# Fitting a nanobody to a helix-turn-helix DNA binding domain protein

The surface this nanobody covers on its target, a helix-turn-helix DNA binding domain protein, has three parts. On one side, a helix bearing arginines leads into a turn. In the middle, strands display leucine, valine and isoleucine side chains. On the other side lies a loop rich in charged residues.

Target sequence: MTSLPTHITTEQRRTALRALGLPPALVQTVTVHQGDGVTAALYVLDREGRRIQHGDRTLTADVSIPAAEEVNTS

Starting nanobody: EVQLVESGGRLVRTGGSLRLSCAASGYSDSVTLMGWFRQAPGKEREVVAAIWWNFGGTWYADSVKGRFTISRDNAKNTVYLQMNSLKPEDTAVYYCARFDIKVDWENLDEAKKYWGQGTQVTVSS

Computed backbone of the complex, before any changes:
């Protein structure tokens, strides 16, 4: 018996993303860097507000959201 | 109600520089994607540059990378597009766009979309 989950539901993933302040529909990937912050690949949108397909890939922009104690405001 | 007002489009020579501005008004507590689109005669409107307001992340179309810079001024609620090394192929009507996305939204088709009226940029040889 283990305390680790064997599965992660869609609701759990969406709840985690919302807790980070990220709209789930916007996020292709997210990486939580323990003690450092969050990086994410966020979808770029076309004139209709839809994701942009480029071949078999969906276009994303990389963002970095630093941890509060390491934010450089200069 | 959100309104977007573009300014700064004009005639410039090849190799010149130009800065477009987009002043936004209205209230939003949503995650905001802002960007610049352009439409040349006989072509579809295409995304040129985008900025995630809350996060600062930027994106550029390949045709403008290294020449255009999108930025924001939080105090003025304004987004800028600095265009350098302009080419005749950059001639278009440039539109500011804003997409307001709530954290709880599960479908991007429900994002609130706002457009400016457009500003003409003409690059002569």
């Amino acid at each position: 018996m283990t305390s680790l989950p064997t599965h992660i539901t869609t609701e759990q993933r969406r709840t985690a993303l919302r807790a980070l302040g990220l709209p789930p529909a916007l996020v292709q990937t997210v990486t939580v860097h323990q003690g450092d912050g969050v990086t994410a690949a966020l979808y770029v949108l076309d004139r209709e507000g839809r994701r942009i397909q480029h071949g078999d890939r969906t276009l994303t922009a990389d963002v970095s959201i630093p941890a509060a104690e390491e934010v450089n405001t200069s | 109600e959100v309104q977007l007002v573009e300014s700064g489009g004009r005639l410039v020579r090849t190799g010149g520089s130009l800065r477009l501005s987009c002043a936004a008004s209205g209230y939003s507590d949503s995650v905001t994607l802002m960007g610049w689109f352009r439409q040349a005669p006989g072509k579809e409107r295409e995304v040129v540059a985008a900025i995630w307001w809350n996060f600062g992340g930027t994106w550029y179309a390949d045709s403008v990378k290294g020449r255009f810079t999108i930025s924001r001024d939080n105090a003025k609620n304004t987004v800028y597009l600095q265009m350098n090394s302009l080419k005749p192929e950059d001639t278009a009507v440039y539109y500011c766009a804003r997409f307001d996305i709530k954290v709880d939204w599960e479908n991007l088709d429900e994002a609130k979309k706002y457009w400016g009226q457009g500003t003409q940029v003409t690059v002569s040889s």

All structures and binding effects here are model predictions, not experimental findings. Each round mutates the baseline, meaning the best design so far, and is compared with it. Residues are numbered sequentially along each chain, not by an antibody scheme.

## The charged loop and its approach

Round 1 makes D109E in the binder's CDR3, where Asp109 only grazes the target's Arg50. Computed binding holds about level, and the baseline stays. The longer glutamate forms a salt bridge with Arg50, but the cost of shedding water and ordering flexible side chains may cancel the benefit.

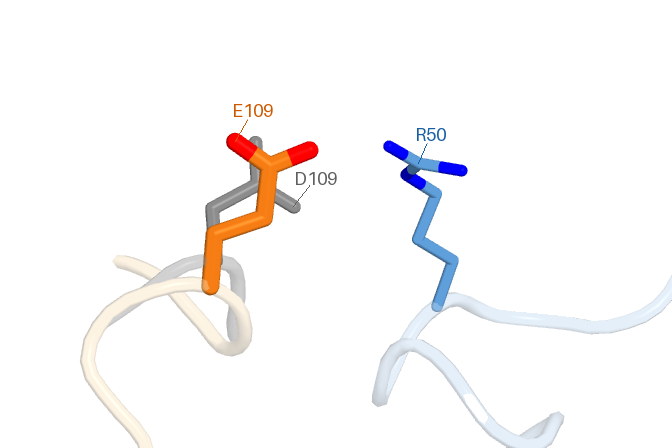
D109E beside target Arg50, with the old side chain in gray, the new one in orange and the target in blue. Throughout, dashed lines are the polar contacts of just the one model drawn; some don't hold up in repeat predictions, and the text doesn't count them.

Round 2 tries L33F in CDR1, where Leu33 rests against the target's Leu45. The modelled interaction gets much stronger, and this variant becomes the baseline. Phe33 keeps Leu45 and also reaches target Val44, so the broad ring probably covers this hydrophobic patch more fully. Nearby contacts shift too: binder Trp59, for instance, trades target Ala61 for Leu59.

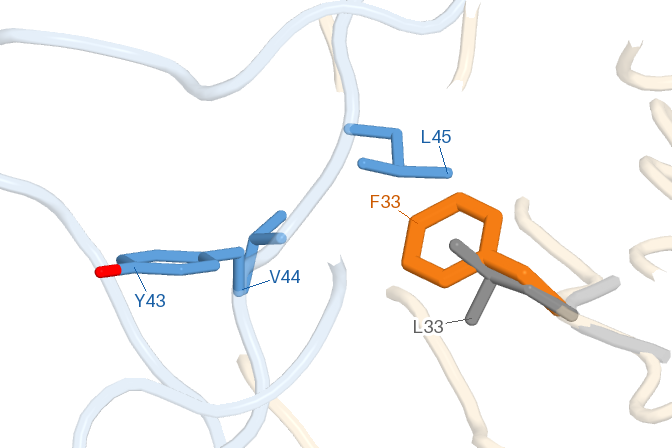
L33F with target Tyr43, Val44 and Leu45.

## The helix and the central strands

Round 3 introduces D104N in CDR3. Asp104 forms a salt bridge with target Arg18 in the starting design, but only brushes it in the current baseline. Predicted binding is far weaker, so aspartate stays. The variant cannot be placed reliably on the target. Losing a negative charge near an arginine may matter, though such a faint contact does not explain so large a drop.

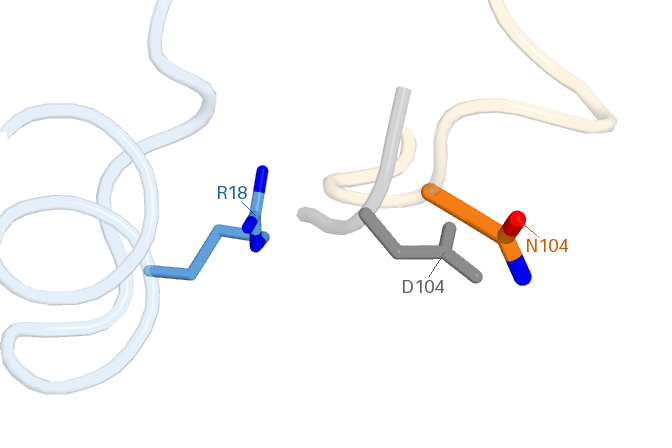
D104N laid onto the earlier design's pose, with target Arg18.

Round 4 brings W52Y to CDR2. Trp52 lies against target Leu26, Leu42 and Val63 and hydrogen bonds to the backbone of Tyr43. The mutation is predicted to stabilize the complex and is carried forward. Tyr52 preserves those interactions and adds target Ala61, which suggests that a smaller aromatic ring settles more comfortably among these side chains.

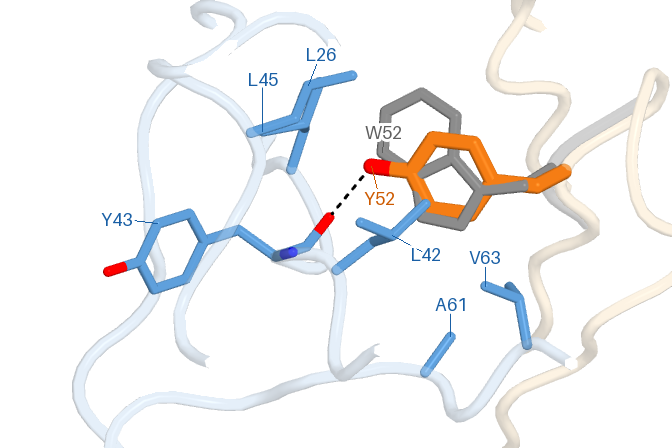
W52Y among target Leu26, Leu42, Tyr43, Leu45, Ala61 and Val63.

## CDR3 on either side of the strands

In round 5, F99Q replaces a CDR3 ring that sits against target Leu45 and Gly49. Computed binding goes down, and the baseline keeps Phe99. Gln99 still meets Leu45 and gains a hydrogen bond to the backbone of target Asp46, but loses Gly49. A salt bridge between binder Glu44 and target Arg47 also disappears. The new polar bond seems a poor trade for aromatic packing.

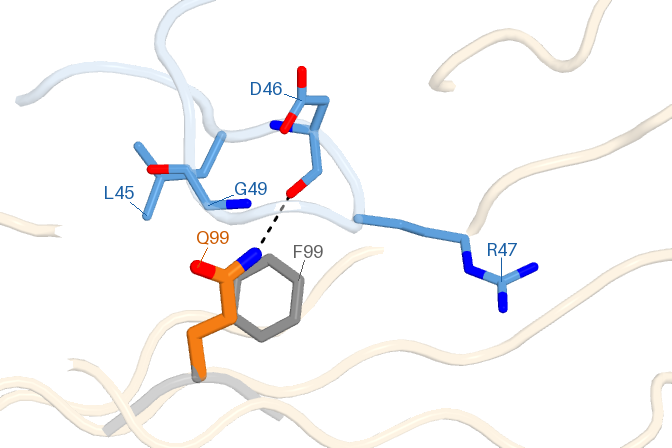
F99Q with target Leu45, Asp46, Arg47 and Gly49.

Round 6 tests V103P, at a CDR3 valine touching target Arg18, Gly21 and Pro23. Predicted binding is essentially unchanged, and valine remains. Pro103 retains only the Gly21 contact. Either the others contribute little, or proline's rigidity makes up for their loss.

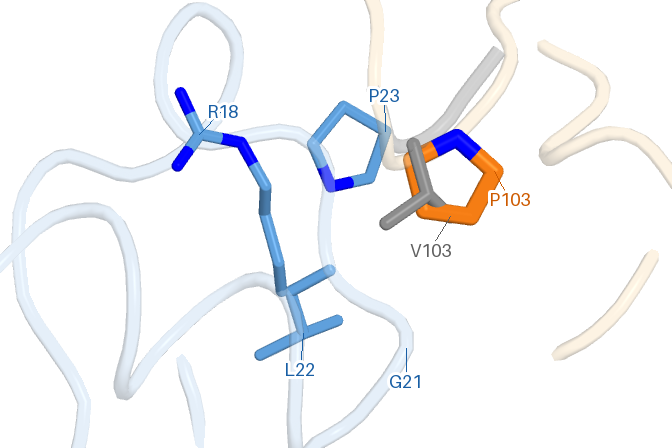
V103P with target Arg18, Gly21, Leu22 and Pro23.

## The strand face and its margins

Round 7 makes W59V in CDR2, where the binder's Trp59 spans target Val44, Leu59 and Ala61. The modelled interaction gets much weaker, and the mutation is dropped. Val59 reaches only Val44, and binder Val31 loses touch with target Leu26. A short, branched side chain probably cannot cover the stretch of surface that the flat indole does.

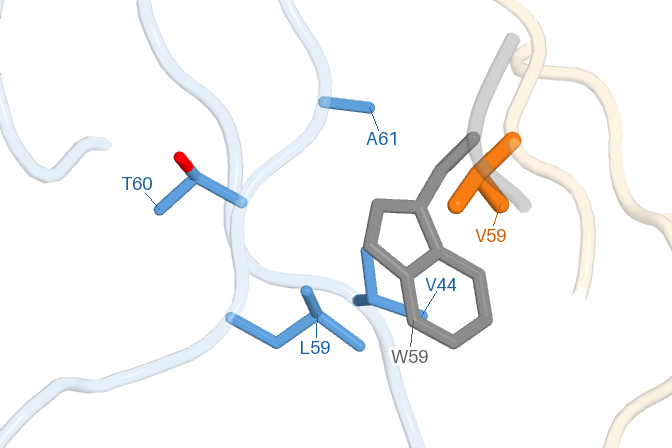
W59V with target Val44, Leu59, Thr60 and Ala61.

Round 8 turns to K113R in CDR3, where Lys113 leans on target Glu48. Computed binding hardly moves, so the baseline stands. Arg113 hydrogen bonds to the backbone of Glu48. Both side chains are long and positive, which may make them interchangeable here.

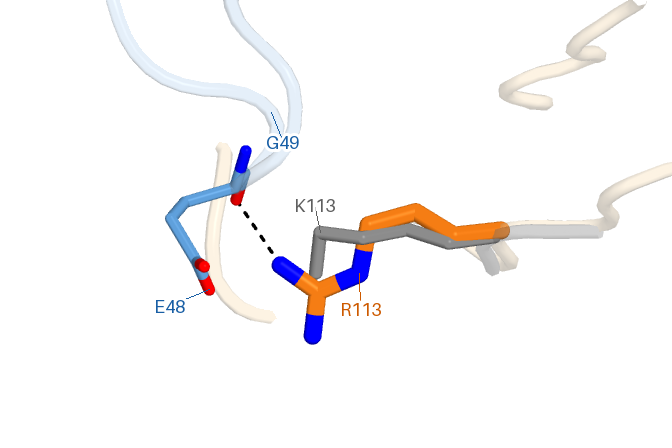
K113R beside target Glu48 and Gly49.

Round 9 tries K102M, at a CDR3 lysine in only glancing contact with target Pro23. The modelled interaction stays about as strong, and Lys102 is kept. Methionine is just as loosely engaged with Pro23, so its hydrophobic side chain presumably has little to bury itself against.

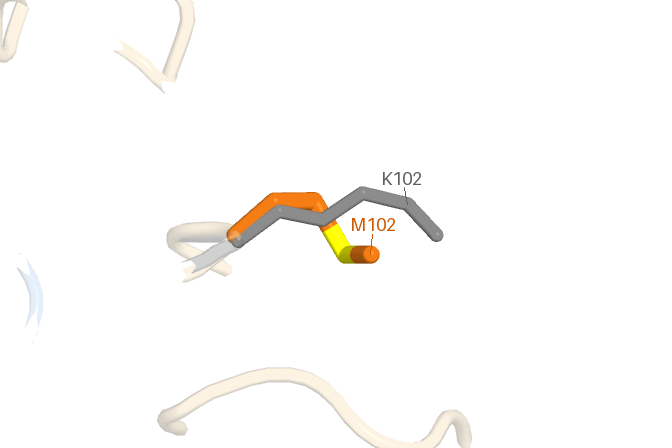
K102M, with no target residue close enough to be drawn.

## Across the strands and the adjoining loop

Round 10 combines F55Y+W105D. In CDR2, Phe55 nestles against target Leu22, Leu42, Val63 and Ile65, while Trp105 in CDR3 only skims target Arg14. Computed binding goes up, and both mutations enter the baseline.

Tyr55 has the same partners as the phenylalanine, Asp105 remains at the fringe of Arg14, and binder Glu106 loses a salt bridge to target Arg18. These contacts do not explain the gain. An acid may suit the arginine-bearing helix better than a largely idle tryptophan, but neither mutation can be credited alone.

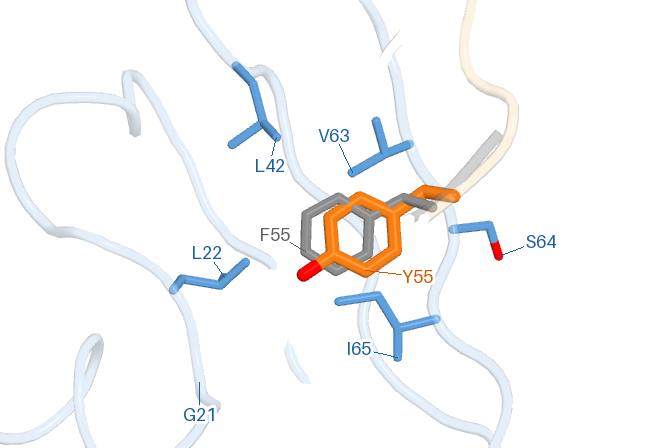
F55Y with target Gly21, Leu22, Leu42, Val63, Ser64 and Ile65.

Round 11 applies F99Y to the ring lying against target Leu45 and Gly49. Predicted binding is about the same, and Phe99 stays. Tyr99 keeps that packing and adds hydrogen bonds to the backbone of target Asp46 and Arg47. Taken with the glutamine variant, this suggests that the ring is what counts, while new bonds to this loop may merely replace bonds to water.

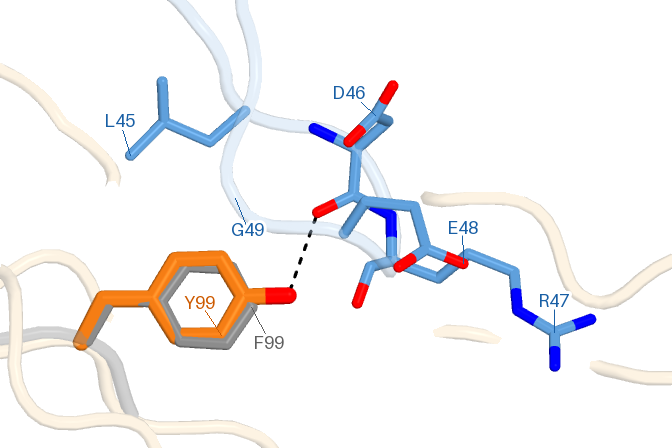
F99Y along the target loop from Leu45 to Gly49.

Round 12 tests W59I, with binder Trp59 now resting on target Val44 and Leu59. The change is predicted to destabilize the complex and is not kept. Like valine, isoleucine contacts Val44 but misses Leu59. Being hydrophobic is apparently not enough at this position without the reach of a large side chain.

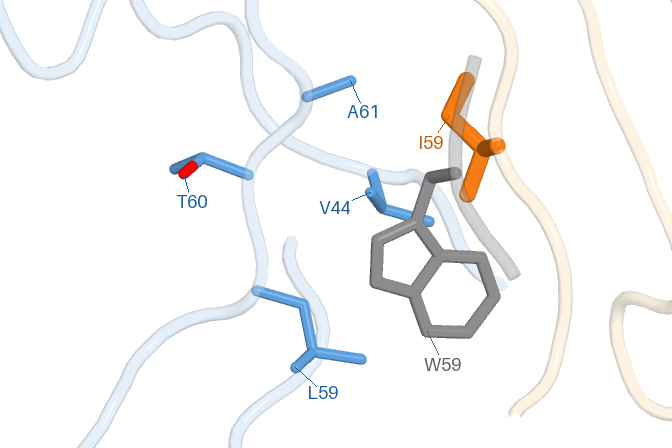
W59I with target Val44, Leu59, Thr60 and Ala61.

Round 13 pairs Y52W+F99V. Tyr52 contacts target Leu26, Leu42, Ala61 and Val63 and bonds to the Tyr43 backbone, while Phe99 covers target Leu45 and Gly49. Computed binding goes down sharply, and the baseline holds.

Trp52 picks up Leu45 but loses Ala61 and the hydrogen bond. Val99 keeps the same partners with a smaller side chain, and binder Phe37 parts from target Arg47. Round 4 suggests that tryptophan accounts for some of the loss, but valine's share cannot be separated out.

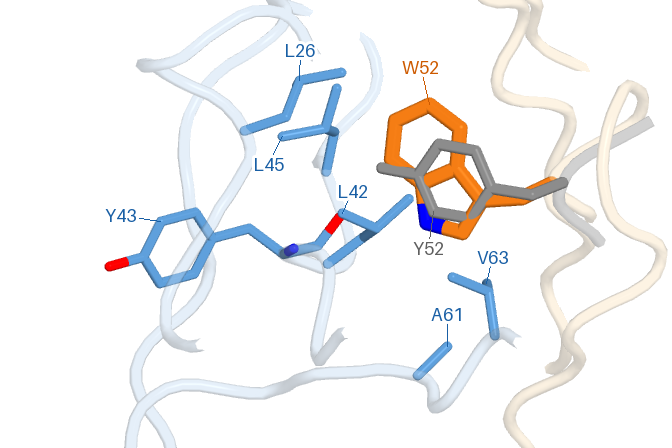
Y52W among target Leu26, Leu42, Tyr43, Leu45, Ala61 and Val63.

Round 14 makes Y52K+K113Q, changing the tyrosine in that same hydrophobic cluster and the lysine that lies along target Glu48 and Gly49. Predicted binding is much weaker, and neither mutation is retained. No trustworthy binding arrangement emerges, so there are no new contacts to read. Putting a charge among leucines and valine in place of a ring is a plausible cause, although K113Q may contribute.

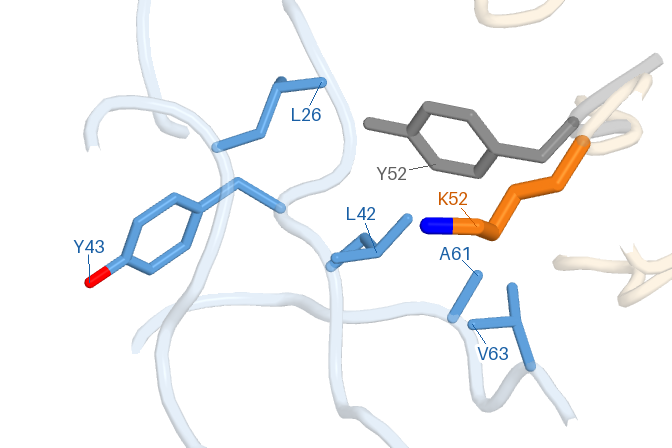
Y52K laid onto the earlier design's pose, with target Leu26, Leu42, Tyr43, Ala61 and Val63.

Round 15 introduces F33H+G57R. Phe33 covers target Val44 and Leu45, and Gly57 in CDR2 scarcely meets target Asp62 and Val63. The modelled interaction gets weaker, leaving the baseline in place.

His33 touches Leu45 and hydrogen bonds to its backbone, but gives up Val44. Arg57 settles against Asp62 and Val63 and bonds to the Asp62 backbone. Meanwhile, binder Tyr52 loses target Ala61 and Val63, and binder Tyr55 loses target Leu22. The lost hydrophobic packing probably outweighs the new bonds, though either mutation could be responsible.

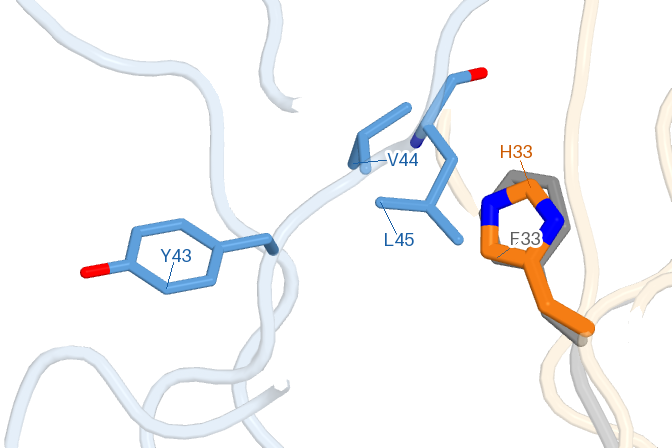
F33H with target Tyr43, Val44 and Leu45.

Round 16 tries Y52F, removing the hydroxyl from the tyrosine that bonds to the target's Tyr43 backbone and sits among Leu26, Leu42, Ala61 and Val63. Computed binding shows no real change, and Tyr52 stays. Phe52 loses the hydrogen bond but keeps all the packing. Tyrosine's advantage over tryptophan therefore seems to come from the size and shape of its ring.

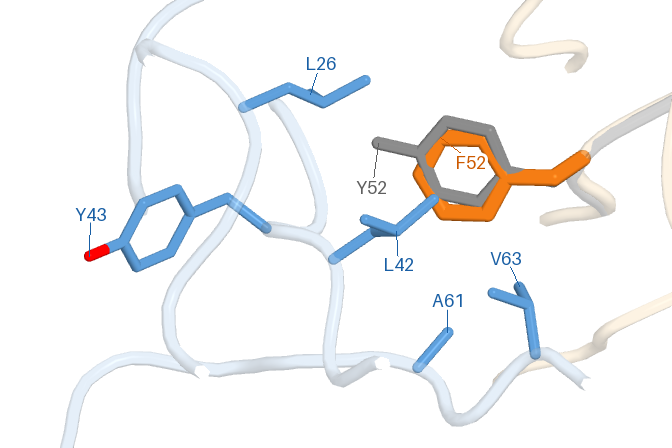
Y52F among target Leu26, Leu42, Tyr43, Ala61 and Val63.

## The CDR1 edge and the turn after the helix

Round 17 makes S30G in CDR1, where Ser30 has no lasting contact with the target. The predicted stability of the complex is about the same, and serine remains. Gly30 does not engage the target steadily either, which probably explains why the swap matters so little.

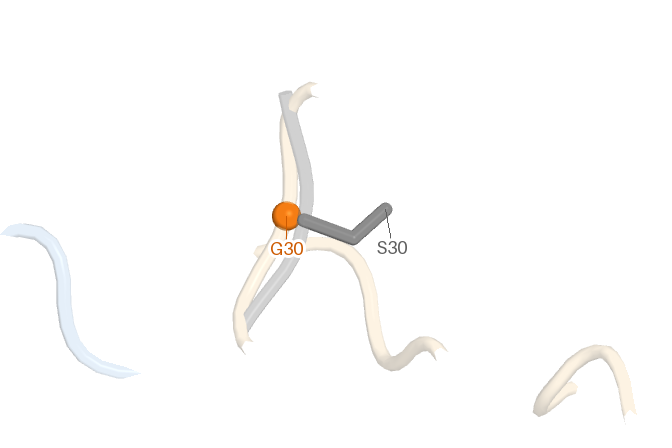
S30G, with no target residue near enough to be shown.

Round 18 tests V103I at the valine against target Arg18, Gly21 and Pro23. Predicted binding stays level, and the baseline is unchanged. Ile103 meets the same residues, so its extra carbon appears to find nothing useful to fill. Valine, proline and isoleucine all serve about equally here.

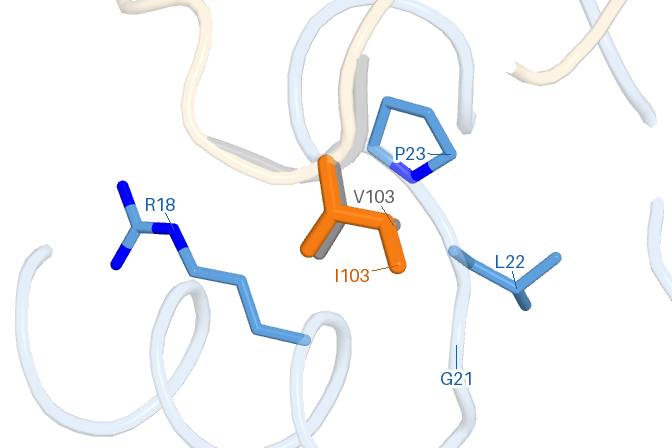
V103I with target Arg18, Gly21, Leu22 and Pro23.

## The whole interface

The best design is the baseline set in round 10, carrying L33F+W52Y+F55Y+W105D. Its predicted binding is far stronger than that of the starting nanobody, and its interface is modelled with confidence.

Final nanobody: EVQLVESGGRLVRTGGSLRLSCAASGYSDSVTFMGWFRQAPGKEREVVAAIYWNYGGTWYADSVKGRFTISRDNAKNTVYLQMNSLKPEDTAVYYCARFDIKVDDENLDEAKKYWGQGTQVTVSS

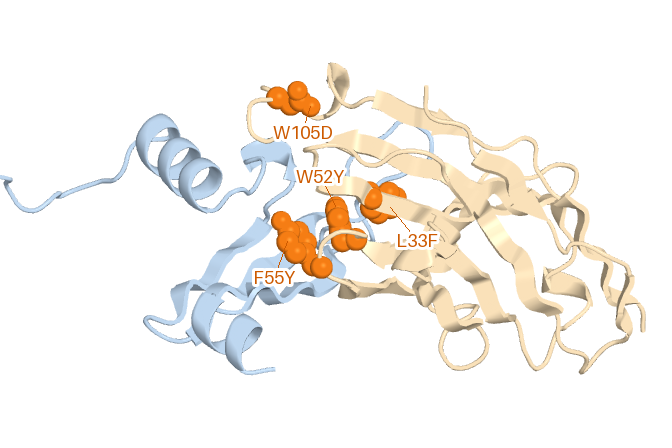
The whole final complex, with the target in pale blue, the binder in pale orange and the side chains that differ from the start as orange spheres.

The predictions favor a binder that lays aromatic rings across the target's hydrophobic middle, each sized to its site. Binder position 33 does best with phenylalanine over target Val44 and Leu45. Position 52 prefers tyrosine or phenylalanine to the bulkier tryptophan, whereas position 59 favors tryptophan, which spans target Val44 and Leu59. Position 99 takes phenylalanine or tyrosine against target Leu45 and Gly49. Tyr55 extends the cover to target Leu22 and Ile65, though its benefit is seen only together with Asp105.

Near the target's helix, the predictions favor keeping binder Asp104, even though its contacts do not show why. Binder positions 30, 102, 103, 109 and 113 tolerate the single mutations tried, without gaining from them. The changes to avoid are replacing the central rings with smaller aliphatic, polar or charged side chains, and neutralizing Asp104. On this surface, computed binding responds more to well-fitted hydrophobic cover than to an added hydrogen bond or salt bridge.